# Editing an antibody Fv against the molybdopterin synthase sulfur carrier subunit

A methionine follows four consecutive aromatic residues in the site this antibody Fv is modelled to occupy on the molybdopterin synthase sulfur carrier subunit from Ovalentaria. All structures here are predictions, and each effect on binding is computed from them rather than measured.

Target sequence: MCGSLGVRGAAPDERSVWWFFMTAQVLVLYFAKSAELTGRKEEELPDVPTPISSGDLWRLLLRRHPRLSALQHHVVLAVRQQYVAVGDQVVTLADGDEVAVVPPLSGG

Starting design: VH: QVQLVQSGAEVKKPGASVKVSCKAFGYTSTNYNIHWVRQAPGQGLEWVGWIKFNSGRTKYAQKFQGRVTMTRDTSISTAYMELSRLRSDDTAVYYCARNAGYTKTPGMAVWGQGTMVTVSS VL: DIQMTQSPSSVSASVGDRVTIACRASQDVLKYLNWYQQRPGKAPQLLIYAASSLGSGVPSRFSGSGSGTDFTLTINSLQPEDFATYYCQQYDTGSLTFGGGTKLEIK

Here is the predicted structure of the unmutated complex.
């Protein structure tokens, strides 16, 4: 028997209401050239501001790894496995979220 | 609306400890930080630290590291800040604060009324 | 820690004036800067978040601008209730810091 007989509309739906912390602990995943430029496949960032634009998220990564500038204008980010173009798009991050740095693939 | 209500004023001697409580009222979840901010008489605001209410994770300003402990009890929606080895320059109003529960506003939108802690010999 | 320097430390102005308050960070904090208003004897109230976004219920005469290290709070058409101290606060690094405050006195 399903236990879903609770009062509707009395409490926010977790999927539709955002409970925000001022910062979030995120796991950054570096693929391909970005792993080479940073010297690592992953990195935990303990206190990323949230909400944050994808452009500012990229700038945080550049501050930490200046060599990533070689990928400027050629990279996309993936937040929780959803592609986000680097620019003005705002994302909301929670602790444990994954942010992938996905550079363009080299030809074969 | 979320309200934060703090425990009453405290008078302490140097070397003692103080524990200030901050109880949340209204509709809330555990997905928020409680920040502690103090203000000495006639002075500016000083961040002491935060606790993530859901996990109990904390971060303290370096100045207070080793003397402050922040805890919470989710069953009564209450956060605590304990400051030990008090000295006269710890005399201040201590505020708890949090972000709003239903908005994407990242700032400290909800503040308690403050708790005056006086440390005198 | 990121140092936040506010200027001026105090300012006197008349009702109807336009007032600006500056905040400088010791290092780049992008747009992750808040402004708070504290009226005498009251707890602070959030005014501006993310450098330029108005907090809930904040009158439109308040505006924020800037990014990186230099930020400005502007009050257009100063009102008597705006007599207060204003604080900037960065949240770029998770260890929050406040500016020293700017006291706004109404002539």
């Amino acid at each position: 028997m399903c236990g879903s007989l609770g009062v509707r509309g009395a409490a926010p739906d977790e999927r539709s209401v955002w409970w925000f912390f001022m910062t979030a602990q995120v796991l950054v995943l570096y693929f391909a050239k970005s792993a080479e430029l940073t010297g690592r496949k992953e990195e935990e960032l303990p206190d990323v501001p949230t909400p944050i634009s994808s452009g500012d998220l990229w700038r945080l990564l550049l501050r930490r790894h200046p060599r990533l500038s070689a990928l400027q204008h050629h990279v996309v980010l993936a937040v929780r496995q959803q592609y986000v173009a680097v620019g003005d798009q705002v994302v909301t991050l929670a602790d444990g979220d994954e942010v992938a740095v996905v550079p363009p693939l080299s030809g074969g | 609306q979320v309200q934060l209500v703090q425990s009453g004023a405290e008078v302490k001697k140097p070397g003692a400890s103080v524990k200030v409580s901050c109880k949340a009222f209204g509709y809330t979840s555990t997905n928020y930080n409680i920040h502690w901010v103090r203000q000495a008489p006639g002075q500016g605001l000083e961040w002491v630290g935060w606790i993530k209410f859901n996990s109990g994770r904390t971060k303290y300003a370096q100045k207070f590291q080793g003397r402050v402990t922040m805890t919470r009890d989710t069953s009564i929606s209450t956060a605590y800040m304990e400051l030990s080895r008090l000295r006269s320059d710890d005399t201040a109003v201590y505020y708890c604060a949090r972000n709003a529960g239903y908005t994407k506003t990242p700032g400290m939108a909800v503040w308690g009324q403050g708790t005056m802690v006086t440390v005198s010999s | 820690d990121i140092q936040m320097t506010q200027s001026p430390s105090s300012v006197s102005a008349s009702v109807g004036d336009r007032v600006t308050i500056a905040c400088r960070a010791s290092q780049d904090v992008l747009k992750y800067l808040n402004w708070y208003q504290q009226r005498p004897g009251k707890a602070p109230q959030l005014l501006i978040y993310a450098a330029s976004s108005l907090g809930s219920g904040v009158p439109s005469r308040f505006s924020g601008s800037g990014s990186g290290t230099d930020f400005t709070l502007t009050i257009n058409s100063l009102q008597p209730e705006d007599f207060a101290t204003y604080y900037c606060q960065q949240y770029d690094t998770g260890s929050l810091t406040f500016g020293g405050g700017t006291k706004l006195e109404i002539k």

Numbering runs sequentially along each chain, without an antibody scheme. Antibody residues are marked VH or VL, and unmarked residues belong to the target.

In the starting model, M22 lies against VH H35, VL Y91 and VL L96. CDR-H1 covers W19 and F21, CDR-H2 pairs lysines with D47 and D95, and CDR-L1 rests on the helix spanning D56 to R63. Each variant is made from the current lead, the best design so far, and compared with it.

## VL L30F + Y91F

Placing phenylalanines in CDR-L1 and CDR-L3 with VL L30F + Y91F is expected to hurt badly. In the starting design, VL L30 fits against D56, R59 and L60, while VL Y91 touches M22 and P49. The variant has no reliable pose. A ring may crowd the helix, or the tyrosine hydroxyl may matter, but the two effects cannot be separated. Both edits are dropped.

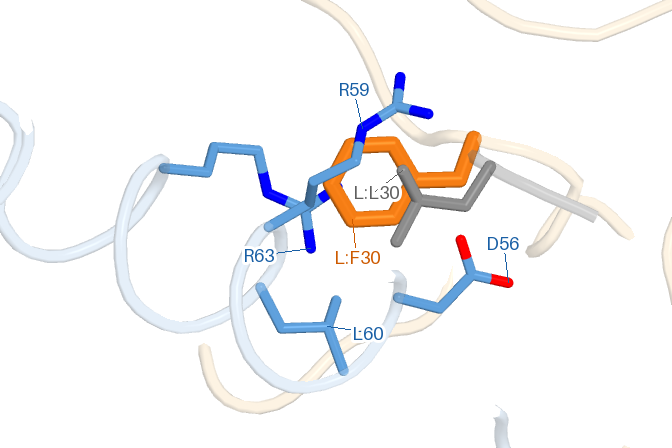
VL L30F is shown near D56, R59, L60 and R63, with the old side chain gray, the new one orange and target residues blue. These views use one predicted model apiece and draw its polar contacts as dashes; the text goes by what most predictions agree on, which may be fewer bonds.

## VL K31S

The CDR-L1 edit VL K31S is expected to help, and this variant becomes the current lead. Lysine and serine both only graze D56, so local contacts do not explain the gain. Elsewhere, VH N33 gains a hydrogen bond to the M22 backbone and VH N54 settles against F21, which suggests an indirect effect on how the Fv sits.

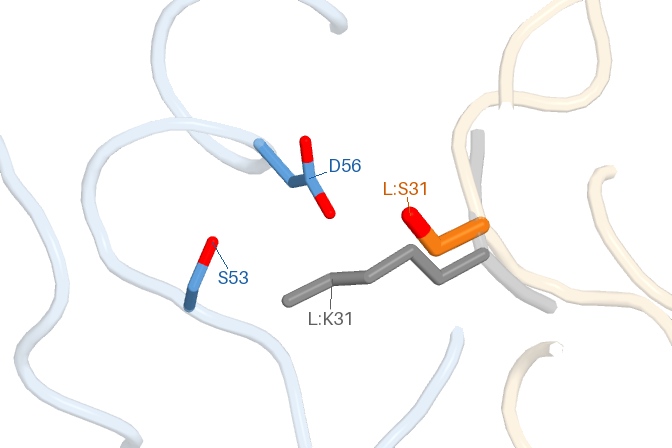
VL K31S is shown beside target S53 and D56.

## VH Y32S + K59H

Together, VH Y32S + K59H, in CDR-H1 and CDR-H2, are expected to hurt severely. VH Y32 only brushes F20 and F21, whereas VH K59 forms a salt bridge with D47. The variant cannot be placed on the target with confidence. Histidine, shorter and mostly neutral, would struggle to keep the bridge, and serine may support the loop less well. Either edit could be responsible, and neither is kept.

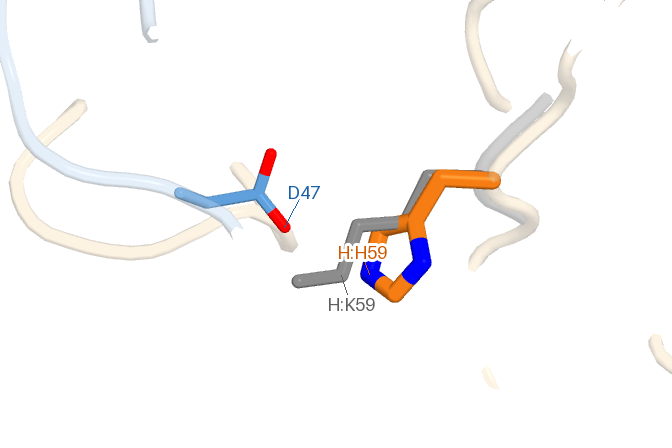
VH K59H is shown near target D47, with the variant laid onto the earlier design's pose.

## VH K52V

VH K52V, in CDR-H2, is expected to hurt greatly and is discarded. The lysine lies against F21 and D95, hydrogen-bonds to the T23 backbone and forms a salt bridge with D95. With valine, no dependable pose emerges. A short, uncharged side chain probably cannot replace one that supplies both a long nonpolar stem and a positive tip.

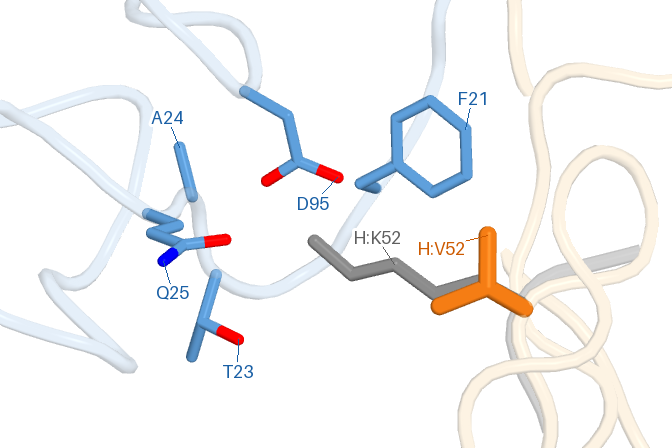
VH K52V is shown among target F21, T23, A24, Q25 and D95, with the variant laid onto the earlier design's pose.

## VH A100G

Predicted binding is about the same with VH A100G in CDR-H3. Alanine and glycine each make only marginal contact with F20, so the methyl group seems to contribute little. VH P106 loses its contact with P51 at no evident cost. The current lead stands.

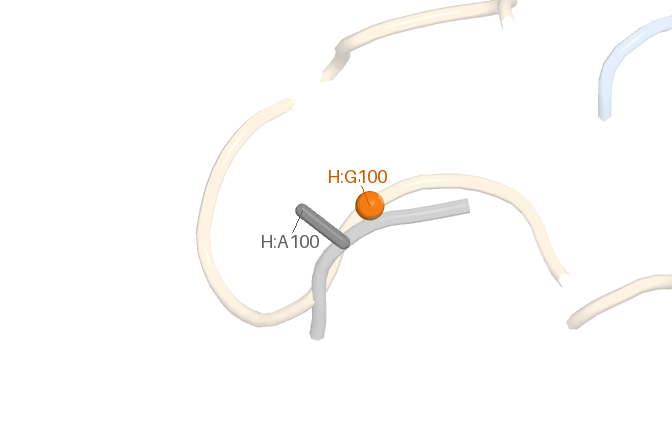
VH A100G is shown with the old binder laid onto the new pose and no target residue close enough to draw.

## VH M108R

Introducing a charge into CDR-H3 with VH M108R is expected to hurt. The methionine sits at the fringe of M22, while the arginine contacts E14 and hydrogen-bonds to its backbone in a different pose. The charge may be hard to accommodate near nonpolar M22, and new contacts in a rearranged complex need not be a gain. The methionine stays.

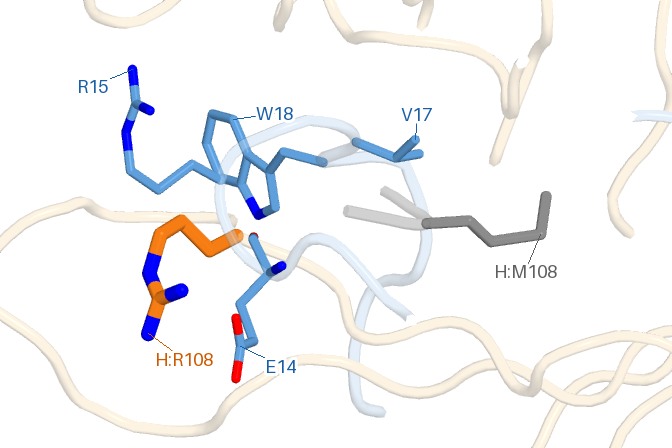
VH M108R is shown near target E14, R15, V17 and W18, with the old binder laid onto the new pose.

## VH G101E

VH G101E, also in CDR-H3, is expected to be neutral. Glycine scarcely reaches F20, whereas glutamate rests against it. Any benefit from that contact may be offset by bringing a charge near an aromatic ring. The edit is not carried forward.

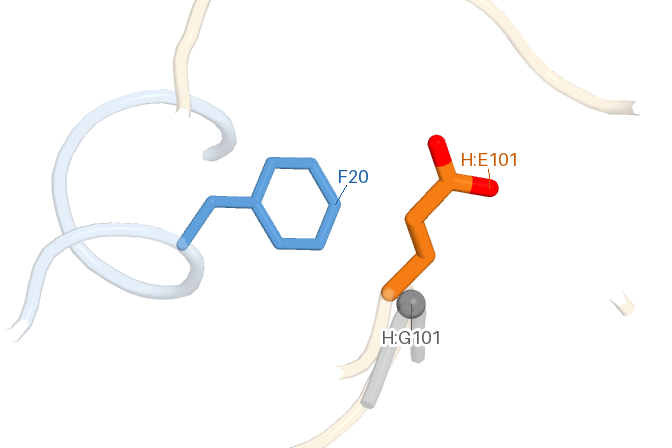
VH G101E is shown beside target F20.

## VH S29R

Little change is expected from VH S29R in CDR-H1. The serine touches W19 in the starting model but has no consistent contact in the current lead, and arginine merely skims A11. The added charge finds no firm partner, and the serine is retained.

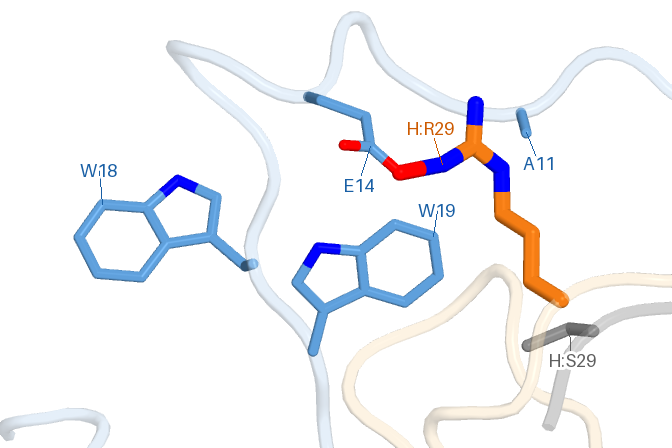
VH S29R is shown with target A11, E14, W18 and W19.

## VH R57H

The CDR-H2 edit VH R57H is expected to hurt and is set aside. In the current lead, the arginine forms a salt bridge with D47 and a hydrogen bond to the P46 backbone. Histidine makes neither and only brushes Q25. Contacts from VH H35 to M22 and VH P106 to P51 also disappear. Reach and positive charge probably both matter along this acidic edge.

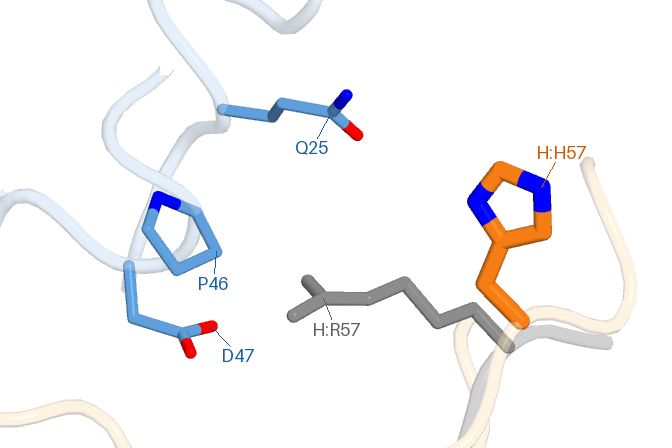
VH R57H is shown near target Q25, P46 and D47.

## VH N33E

VH N33E, in CDR-H1, is expected to help and joins VL K31S in the current lead. Like asparagine, glutamate hydrogen-bonds to the M22 backbone, but it also lies against F21, while VH N54 loses contact with that ring. The extra methylene plausibly lets one residue meet both the aromatic side chain and the polar backbone beside it.

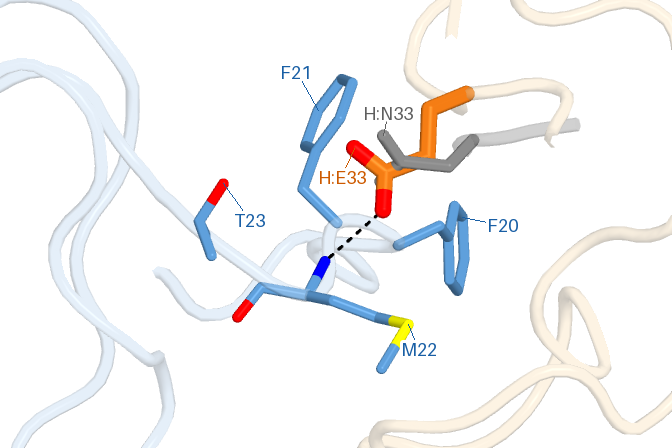
VH N33E is shown alongside target F20, F21, M22 and T23.

## VH N31Y

An aromatic edit in CDR-H1, VH N31Y, is expected neither to help nor to hurt. Asparagine touches F21, and tyrosine reaches both W19 and F21, but VH N99 stops packing against F20. One contact may simply be traded for another. The current lead is unchanged.

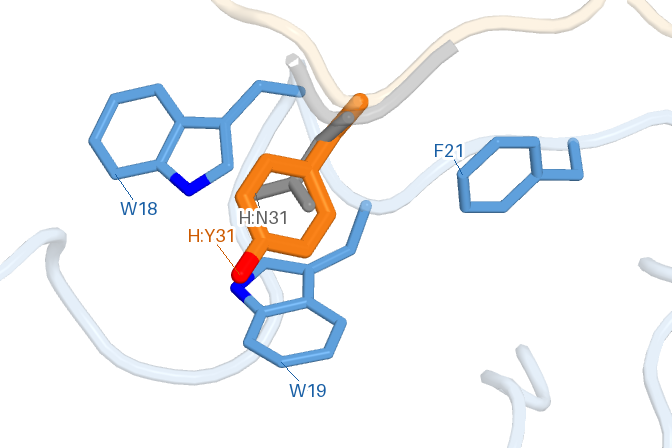
VH N31Y is shown near target W18, W19 and F21.

## VH N99P + K104N

The paired CDR-H3 edits VH N99P + K104N are expected to help, and both enter the current lead. VH N99 touches F20 and hydrogen-bonds to its backbone. Proline gives up that bond but lays its nonpolar ring against F20, F21 and M22. VH K104 has a salt bridge with D13, which asparagine exchanges for packing against S16, a backbone-to-backbone hydrogen bond with S16 and a hydrogen bond to the W19 backbone.

CDR-H1 gains contacts too: VH Y27 bonds to the W18 backbone, VH Y32 meets F20, and the backbones of VH E33 and target F20 pair up. The Fv appears to fit the aromatic stretch more closely, though neither edit can be credited alone.

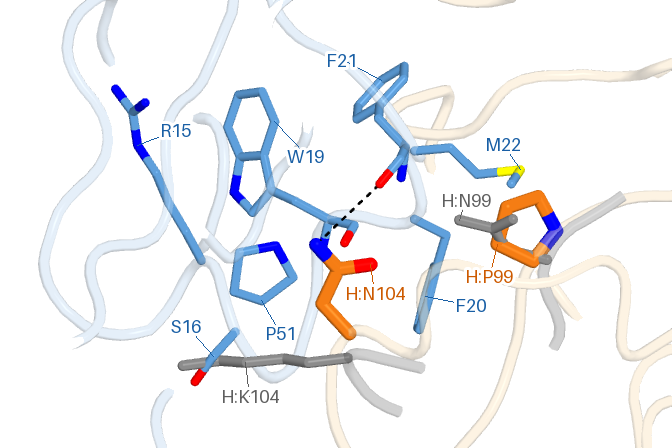
VH N99P + K104N are shown with target R15, S16, W19, F20, F21, M22 and P51.

## VL L96I

Swapping isomers in CDR-L3 with VL L96I leaves predicted binding essentially unchanged. Leucine sits against M22, which isoleucine hardly reaches. New contacts from VH M108 to M22 and VH N104 to P51 may compensate. The leucine is kept.

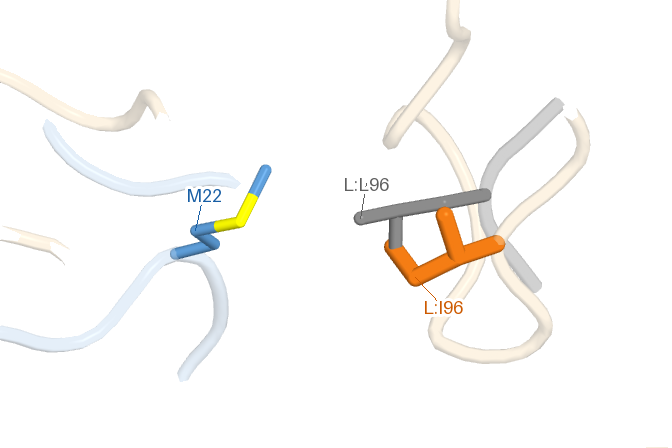
VL L96I is shown beside target M22.

## VH G107Y

VH G107Y, in CDR-H3, is expected to hurt substantially and is rejected. Despite its size, tyrosine only grazes M22, as glycine does. VH A100 gains contact with F20 and VL D28 with R63, but the hydrogen bonds from VH Y27 and VH N31 to the W18 and F20 backbones are lost. The loop may need glycine's small size or flexibility to let its neighbours settle.

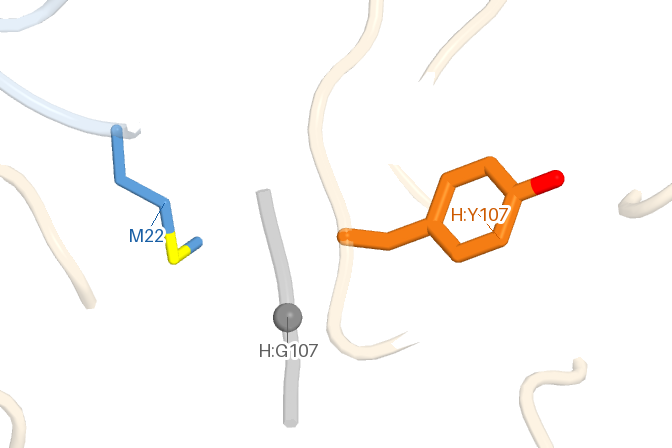
VH G107Y is shown near target M22.

## VH T103N

No appreciable effect is expected from VH T103N in CDR-H3. Threonine makes glancing contact with S16, and asparagine has no lasting contact at all, so there seems to be little to lose. The current lead keeps its threonine.

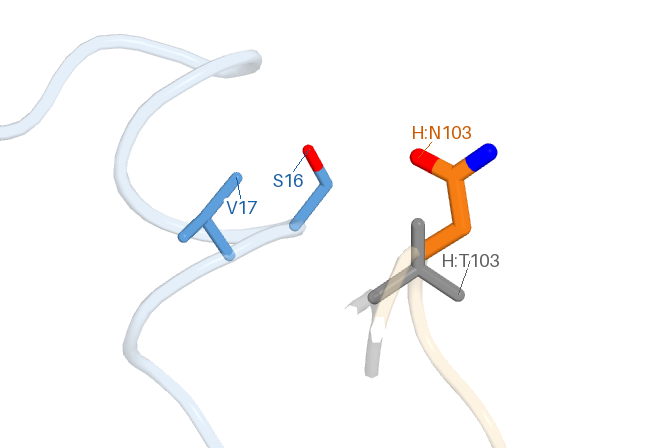
VH T103N is shown with target S16 and V17.

## VL Y91V

Shortening a CDR-L3 side chain through VL Y91V is expected to hurt sharply. Tyrosine spans M22 and P49, while valine reaches only M22. VH M108 gains contact with M22, but VH Y27 and VH N31 lose their hydrogen bonds to the W18 and F20 backbones. The full tyrosine may help orient the Fv, although the earlier double edit leaves open whether phenylalanine would suffice. This edit is dropped.

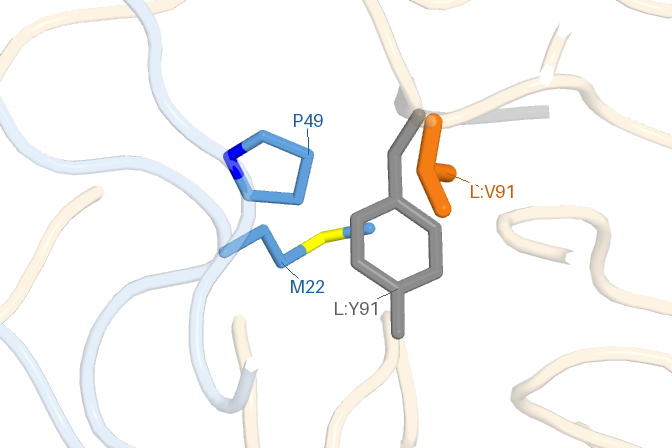
VL Y91V is shown with target M22 and P49.

## The final design

The best design overall carries VL K31S and VH N33E + N99P + K104N. It is predicted to bind far better than the starting design, with a confidently modelled interface.

Final design: VH: QVQLVQSGAEVKKPGASVKVSCKAFGYTSTNYEIHWVRQAPGQGLEWVGWIKFNSGRTKYAQKFQGRVTMTRDTSISTAYMELSRLRSDDTAVYYCARPAGYTNTPGMAVWGQGTMVTVSS VL: DIQMTQSPSSVSASVGDRVTIACRASQDVLSYLNWYQQRPGKAPQLLIYAASSLGSGVPSRFSGSGSGTDFTLTINSLQPEDFATYYCQQYDTGSLTFGGGTKLEIK

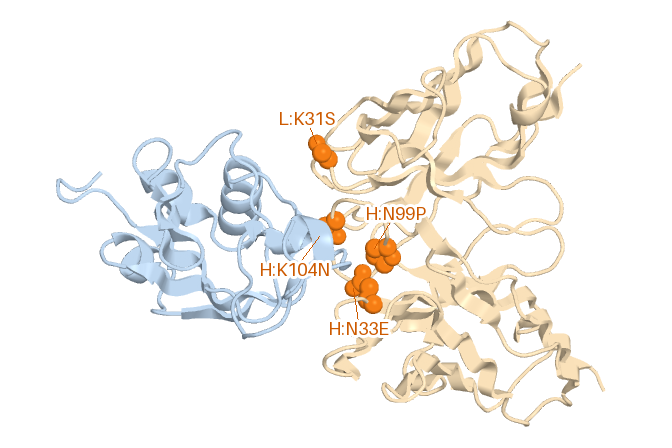
The final complex is shown with the target pale blue, the binder pale orange and side chains that differ from the start as orange spheres.

## What this target wants from a binder

The predictions favor a binder that engages both the side chains and the backbone from W18 to M22. Glutamate at VH 33 does both, supported by hydrogen bonds from VH Y27 and VH N31. Proline at VH 99 and asparagine at VH 104 are favored as a pair. Toward D47 and D95, the models prefer long, positive side chains at VH 52 and VH 57, and possibly VH 59.

On VL, they favor serine over lysine at position 31 and a tyrosine at 91 spanning M22 and P49. VL L30, VL Y32 and VL D92 hold the helix from D56 to R63 through packing, a hydrogen bond and a salt bridge, though none is tested alone.

Larger side chains at VH 29, 31 and 101 bring no clear predicted gain. The predictions argue against short, neutral replacements for the basic CDR-H2 residues, a bulky ring at VH 107, arginine at VH 108 and a small side chain at VL 91.